Designing a minibinder for an archaeal gamma carbonic anhydrase family protein

The target is a gamma carbonic anhydrase family protein from Archaea. Its site combines a helical face, running from R146 to K164, with neighbouring strands and loops that carry H81, I98, I113, A116 and K141.

Target sequence: MPLIEYFGKLPKVHPKAYVSPNAFVSGSVELDEGASIFDYAVVRGDFSTIKIGKYSNIQDNCSVHAGVTPCIIGDYVTVGHGAVVHGATIGNYVIVGINSTVLDGAVIGDRCIIGAGAVVTPNTKIPSNSLVLGNPAKPVKELEERHIATIKLSAESYAELAQKYKQLLEGKK

Starting binder, 66 residues: SRRRRRRILRLFESVEEEVERDPDRSEDEDLQFIFELFDIAMAYNVFEDDDLFDRFLKVIDLIMSN

Modelled complex:
């Protein structure tokens, strides 16, 4: 089981959440209802807390780290393959794009899409309802209801996939 | 670029054709198609291009309507 206690803090995983057996999760980490951590993700809450909200997914090969600065990820968030979330606060209904980076002190508002490969530099504040691109990442477009529906669909679909993996792995035992 | 755009449109068209070919899809097959669409959309930053995003939504609607 990939859950590691660190300095007396054991990750708290909701019974309806999913953590891949190939993930590494250590320290002060809270994983809420319907949330998921997929293969080869590393989620480390060393000296401060990582919170991952309801129906949010941390995809393959992601790094989520809370050293000095806490890492707060809201509800219905997709953290795309290989993304890095380091000491940042992310609101609700957000897609963090494939291979993007969100750095210490950054605050991402609700209903945002961070494009693939974007770098949100330290202490950057991204307003809600933003499409954010580039390095350094900048808001380039205001999102519409059809984007928000898509963010919700992403989170719900990955939550369903996580439950299928959970059932499959339980059935193999 | 226009070449990149055409390639992305063909990826969506390919998924659309597979979905139309099989009207008796299971829920698992539909979920697989949804993930294929999300892989394309996220990998190619489709959200920044209204025409590509409209095509993505069209195929999503096709899957969800059946």
């Amino acid at each position: 089981m990939p859950l590691i206690e660190y300095f007396g803090k054991l990750p708290k995983v909701h019974p309806k959440a999913y953590v891949s057996p190939n993930a590494f999760v250590s320290g002060s980490v809270e994983l809420d209802e319907g949330a998921s951590i997929f293969d080869y993700a590393v989620v480390r809450g060393d000296f401060s807390t990582i919170k991952i909200g309801k129906y949010s997914n941390i995809q393959d090969n992601c790094s989520v780290h809370a050293g000095v600065t806490p890492c707060i990820i809201g509800d219905y968030v997709t953290v795309g393959h290989g993304a890095v979330v380091h000491g940042a606060t992310i609101g609700n209904y957000v897609i963090v794009g494939i291979n993007s980076t969100v750095l210490d002190g950054a605050v991402i508002g609700d209903r945002c899409i961070i494009g693939a490969g974007a770098v949100v530099t330290p202490n950057t504040k991204i307003p809600s309802n933003s499409l954010v691109l580039g390095n350094p990442a900048k808001p380039v477009k205001e999102l519409e209801e059809r984007h928000i529906a898509t963010i919700k669909l992403s989170a719900e679909s990955y939550a369903e996939l996580a439950q299928k993996y959970k059932q499959l792995l339980e059935g193999k035992k | 670029s226009r070449r990149r755009r055409r390639r992305i449109l063909r990826l969506f068209e390919s998924v659309e054709e597979e979905v139309e070919r099989d009207p008796d899809r299971s829920e698992d097959e539909d979920l697989q198609f949804i993930f294929e669409l999300f892989d394309i959309a996220m990998a190619y930053n489709v959200f920044e291009d209204d025409d590509l995003f409209d095509r993505f939504l069209k195929v999503i609607d096709l899957i969800m309507s059946n």

All structures and outcomes here are predictions from a model, and none has been checked by experiment. Each variant is made from, and compared with, the best design so far, called the incumbent. Residues numbered 66 or below belong to the binder, and higher numbers to the target.

1. Q: L57, in binder helix 3, rests against target R146. Should I prioritize L57H when choosing which binders to make?

A: No, predicted binding falls, so the incumbent stays. Histidine keeps that contact and hydrogen-bonds to the R146 backbone and T150. These bonds may not repay the cost of partly burying a polar ring.

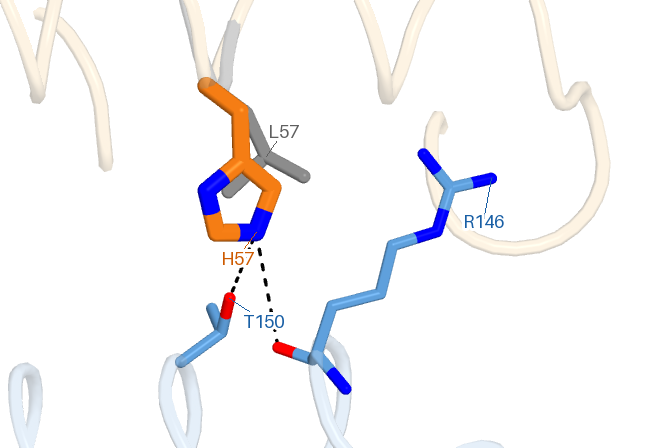
L57H beside target R146 and T150, with the old side chain gray, the new one orange and target residues blue. In every panel, a dashed line is a polar contact in that particular model; the discussion ignores those that don't recur across predictions.

2. Q: Binder loop residue E48 lies against target L133. Does E48A compromise recognition?

A: No, predicted recognition is about the same, and the edit is not kept. Alanine only grazes L131 and L133, while F47 gains contact with I95. The glutamate seems dispensable.

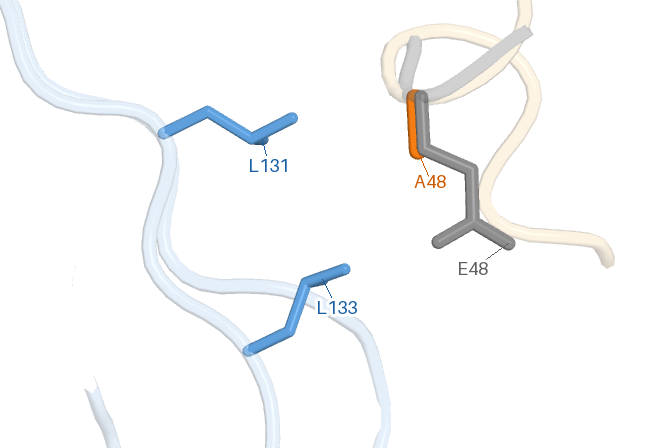
E48A with target L131 and L133.

3. Q: In helix 2, F38 contacts target T150, L153 and S154, and M42 contacts I98. What is the binding consequence of F38N with M42V?

A: Greatly reduced predicted binding, so both are dropped. The model cannot place the binder reliably. Losing nonpolar bulk mid-interface is a plausible cause, but the edits cannot be separated.

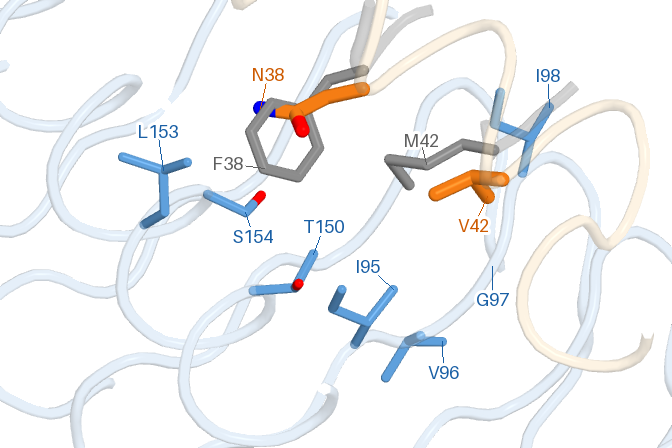
F38N and M42V with target I98, T150, L153 and S154.

4. Q: L31 touches target S157, E160 and K164, F35 touches S157, Y158 and L161, and L57 touches R146. Statement: L31N, F35Q and L57W together would impair recognition. True?

A: True, predicted recognition suffers badly, and the incumbent stands. N31 and Q35 hydrogen-bond to S157, and W57 spreads across R146, A149 and T150, but most of helix 2's packing here disappears. Polar bonds may be a poor substitute, though the bulky tryptophan could also be responsible.

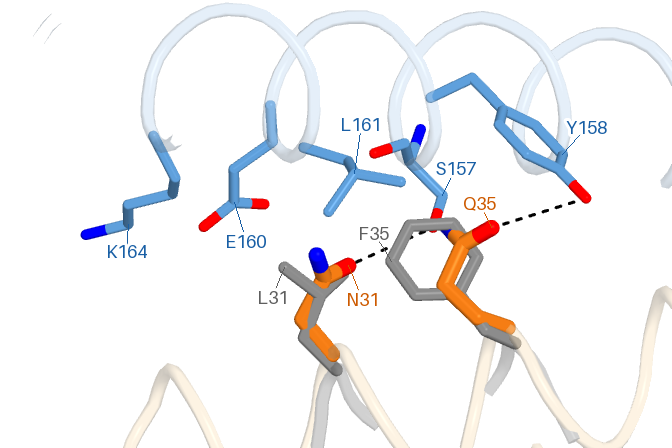
L31N and F35Q with target S157, Y158, E160, L161 and K164.

5. Q: Loop residue N45 touches target G115 and A116 and hydrogen-bonds to the A116 backbone. F53, in helix 3, lies on R146, H147 and T150. Is binding lower or higher after N45T with F53Y?

A: Much lower in the prediction, so neither is kept. T45 has no lasting contact, while Y53 hydrogen-bonds to T150 and the backbones of R146 and H147. Either the lost loop anchor or a crowded hydroxyl could be costly.

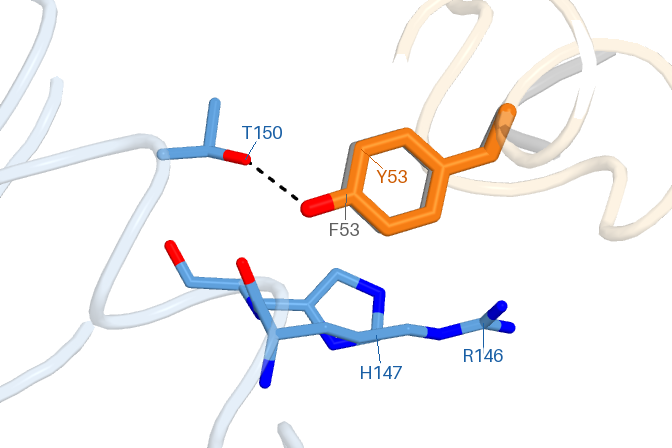
F53Y with target R146, H147 and T150.

6. Q: M42 sits against target I98, and E48 against L133. What happens to binding with M42D and E48A?

A: It likely goes up, and this variant becomes the incumbent. D42 touches G97 and I98 and hydrogen-bonds to the I98 backbone. D39 gains a bond to H81, the F47 backbone bonds to H147, and A48 meets L131, though N45 loses packing on G115 and A116. Since E48A alone changes little, M42D probably supplies the gain, its short carboxylate suiting an exposed loop backbone.

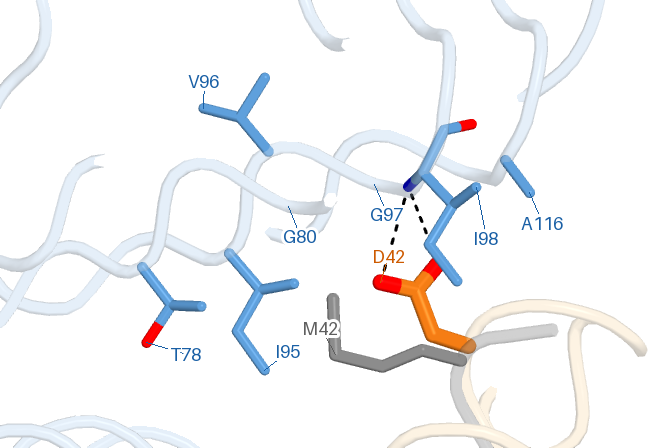
M42D with target G97, I98 and their neighbours.

7. Q: D28, in helix 2, forms a salt bridge with target K164. N45 bonds to A116 and touches L133, and loop residue F47 contacts I113, T150 and H147. Should I prioritize D28Y, N45V and F47Q together?

A: No, computed binding falls, and the incumbent remains. Y28 loses the salt bridge, V45 loses the A116 bond, and Q47 puts a polar group against I113 and L131. Any of these could contribute.

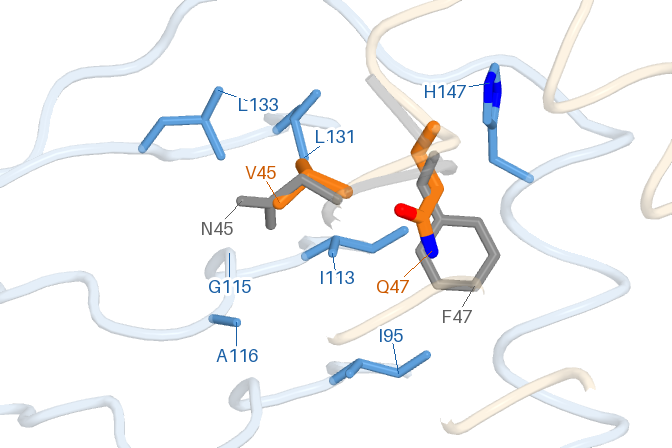
N45V and F47Q with target I113, A116, L131, L133 and H147.

8. Q: F35 covers target S157, Y158 and L161, A43 in helix 2 grazes I98 and A116, and F47 packs against I113 and T150. Do F35M, A43F and F47I together compromise recognition?

A: No, modelled recognition is essentially unaffected, and the set is not adopted. M35 keeps the same partners, F43 reaches I98, and I47 meets I113, L131, L143 and H147. Positions 35 and 47 appear to tolerate other nonpolar side chains, although gains and losses may cancel.

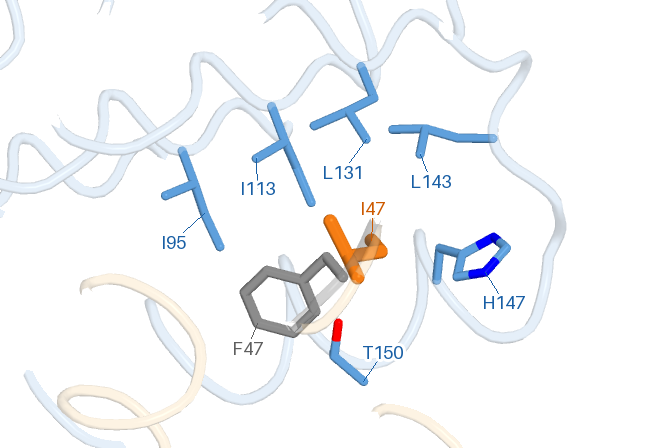
F47I with target I113, L131, L143 and H147.

9. Q: Loop residue S26 and helix 2's E36 have no persistent target contact, while D39 hydrogen-bonds to H81. What is the binding consequence of S26T, E36Q and D39E?

A: Reduced predicted binding, so all are dropped. T26 and Q36 stay clear of the target and E39 still reaches H81, but D42 loses G97 and its I98 backbone bond. The longer glutamate may displace helix 2, though it is not tested alone.

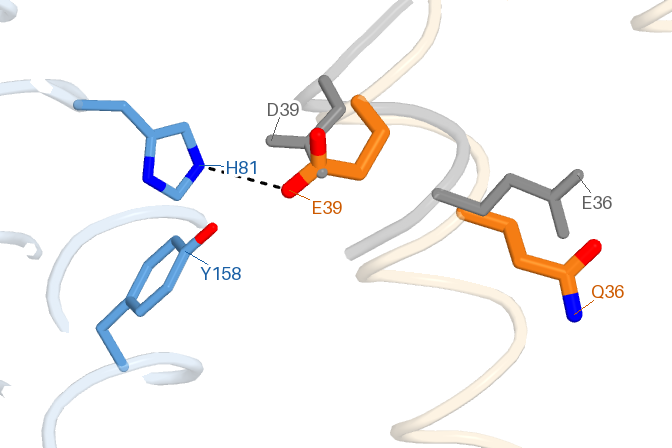
E36Q and D39E with target H81 and Y158.

10. Q: D39's partner is target H81. Statement: D39Y would impair recognition. True?

A: Not true; predicted recognition stays about steady, and the incumbent keeps D39. Tyrosine gives up H81 and leans on I98, while the binder loop loses its bonds to A116 and H147. New packing may offset these losses.

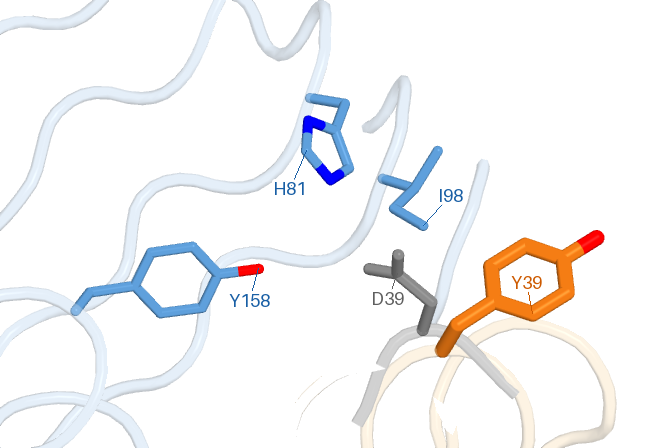
D39Y with target H81, I98 and Y158.

11. Q: F38 contacts target T150, L153 and S154, and D42 holds the G97–I98 loop. Is binding lower or higher after F38N with D42N?

A: Far lower by prediction, so both are discarded. N38 scarcely reaches S154 and S157, and N42 touches I98 without the backbone bond. F38N has now appeared in two large predicted losses, which casts suspicion on it without isolating it.

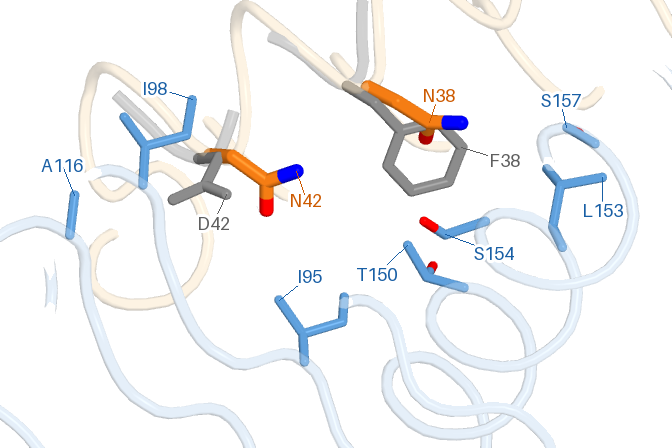
F38N and D42N with target I98, T150, L153, S154 and S157.

12. Q: D42 bonds to the target's I98 backbone, and A48 touches L131. What happens to binding with D42S and A48W?

A: It likely drops sharply, and the incumbent is unchanged. W48 covers L131 and L133, but S42 lacks the backbone bond and D39 loses H81. Serine may be too short to anchor the helix, or tryptophan may shift the loop.

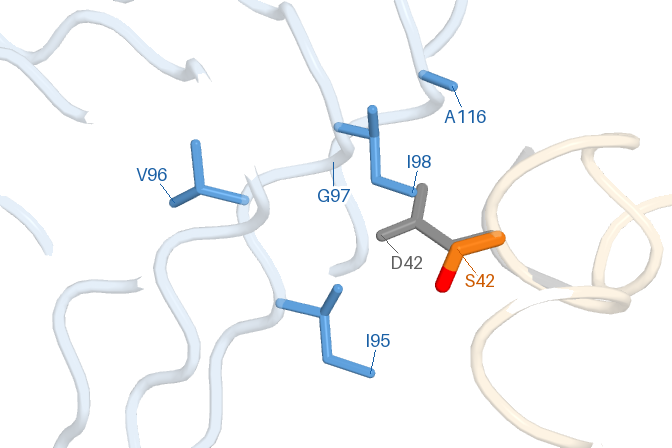
D42S with target G97, I98 and A116.

13. Q: F35 lies on target S157, Y158 and L161, F38 on T150, L153 and S154, and F53 on R146, H147 and T150. Should I prioritize F35Y, F38Y and F53N together?

A: No, predicted binding falls steeply, and none is retained. No reliable bound arrangement emerges, so contacts offer no explanation. Adding polarity at three packing positions may simply be too much.

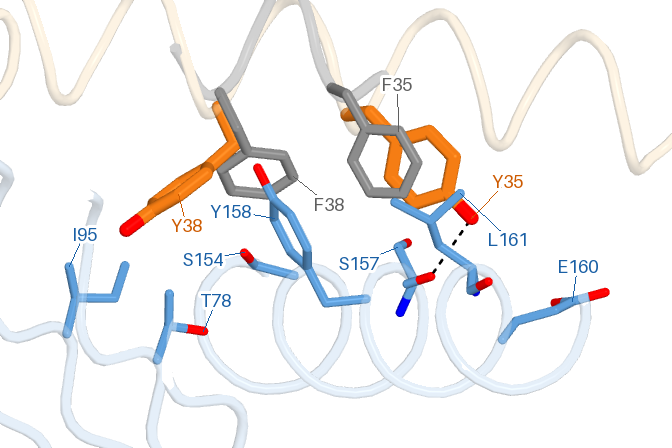
F35Y and F38Y with target S154, S157, Y158 and L161.

14. Q: F35 sits against target S157, Y158 and L161. Does F35L compromise recognition?

A: No, predicted recognition improves, making this the incumbent. Leucine keeps all three partners, and D39 gains a hydrogen bond to Y158, although the F47–H147 bond and A48–L131 contact go. A compact nonpolar side chain may let the helices fit together better.

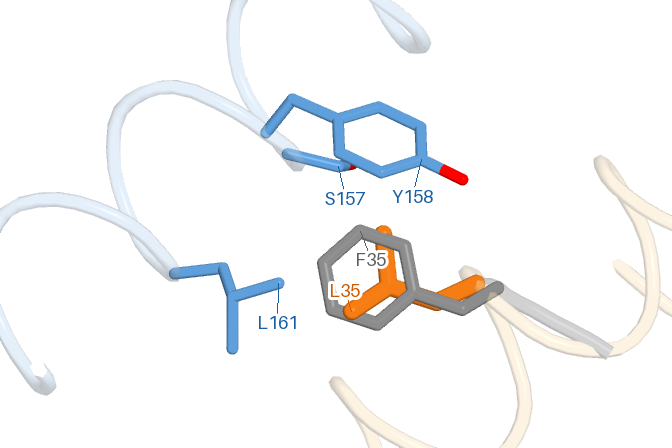
F35L with target S157, Y158 and L161.

15. Q: F33, in helix 2, has no regular target contact. F38 touches T150, L153 and S154, and M64 in helix 3 touches L153. What is the binding consequence of F33Y, F38L and M64R?

A: Enhanced predicted binding, and all three join the incumbent. Y33 stays off the target, L38 contacts only S154, and R64 just brushes L153. Meanwhile I34 meets L153, and F47 packs against H147 and bonds through its backbone to K141. The interface may settle more snugly, but no single edit can be credited.

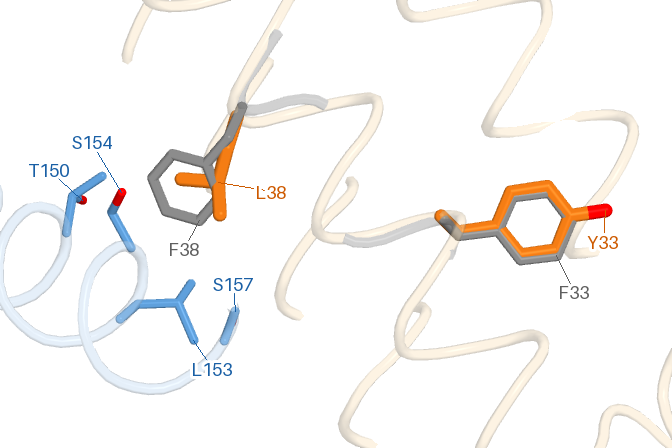
F33Y and F38L with target T150, L153, S154 and S157.

16. Q: K58, in helix 3, makes no sustained target contact. Statement: K58S would impair recognition. True?

A: Not true; computed recognition holds roughly level, and K58 stays. Serine also makes no lasting contact, which probably explains the indifference.

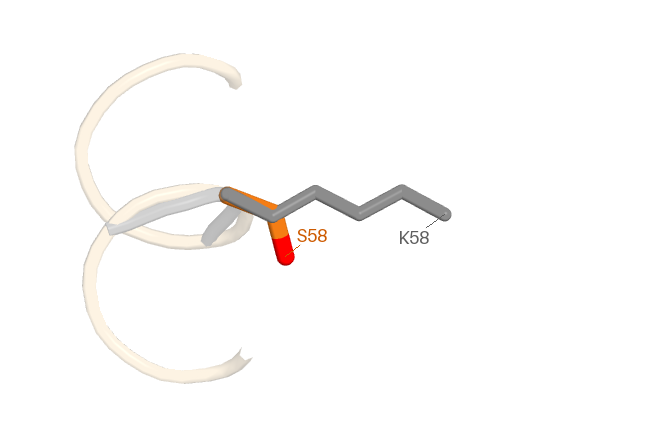
K58S, with no target residue near enough to draw.

The best design overall is variant 15, carrying F33Y, F35L, F38L, M42D, E48A and M64R. It is predicted to bind far better than the start, with a confidently modelled interface.

Final binder: SRRRRRRILRLFESVEEEVERDPDRSEDEDLQYILELLDIADAYNVFADDDLFDRFLKVIDLIRSN

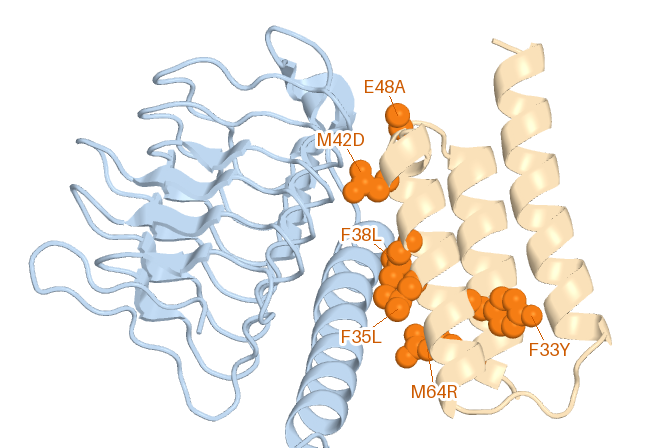
The final complex, with the target pale blue, the binder pale orange and the changed side chains as orange spheres.

What does this target want from a binder? The predictions favor nonpolar side chains along its helix: binder L31, I34, L35 and L38 against the stretch from L153 to K164, and F53, F56, L57 and I60 against R146 to L153. Leucine is preferred to phenylalanine at 35 and works at 38 alongside other edits. Position 47 appears to suit a nonpolar group facing I113.

Around this core, the models favor aspartate at 42 for the I98 backbone. The best design also keeps N45 bonded to A116, D39 bonded to H81 and Y158, and salt bridges from D28, D50 and D54 to K164, K141 and R146 respectively. Alanine at 48, tyrosine at 39 and serine at 58 each make little predicted difference.

The predictions argue against trading core packing for hydrogen bonds, as with L57H. They also discourage polar replacements at 31, 35, 38, 47 and 53, and giving up D42 or N45, though that evidence comes from combined edits.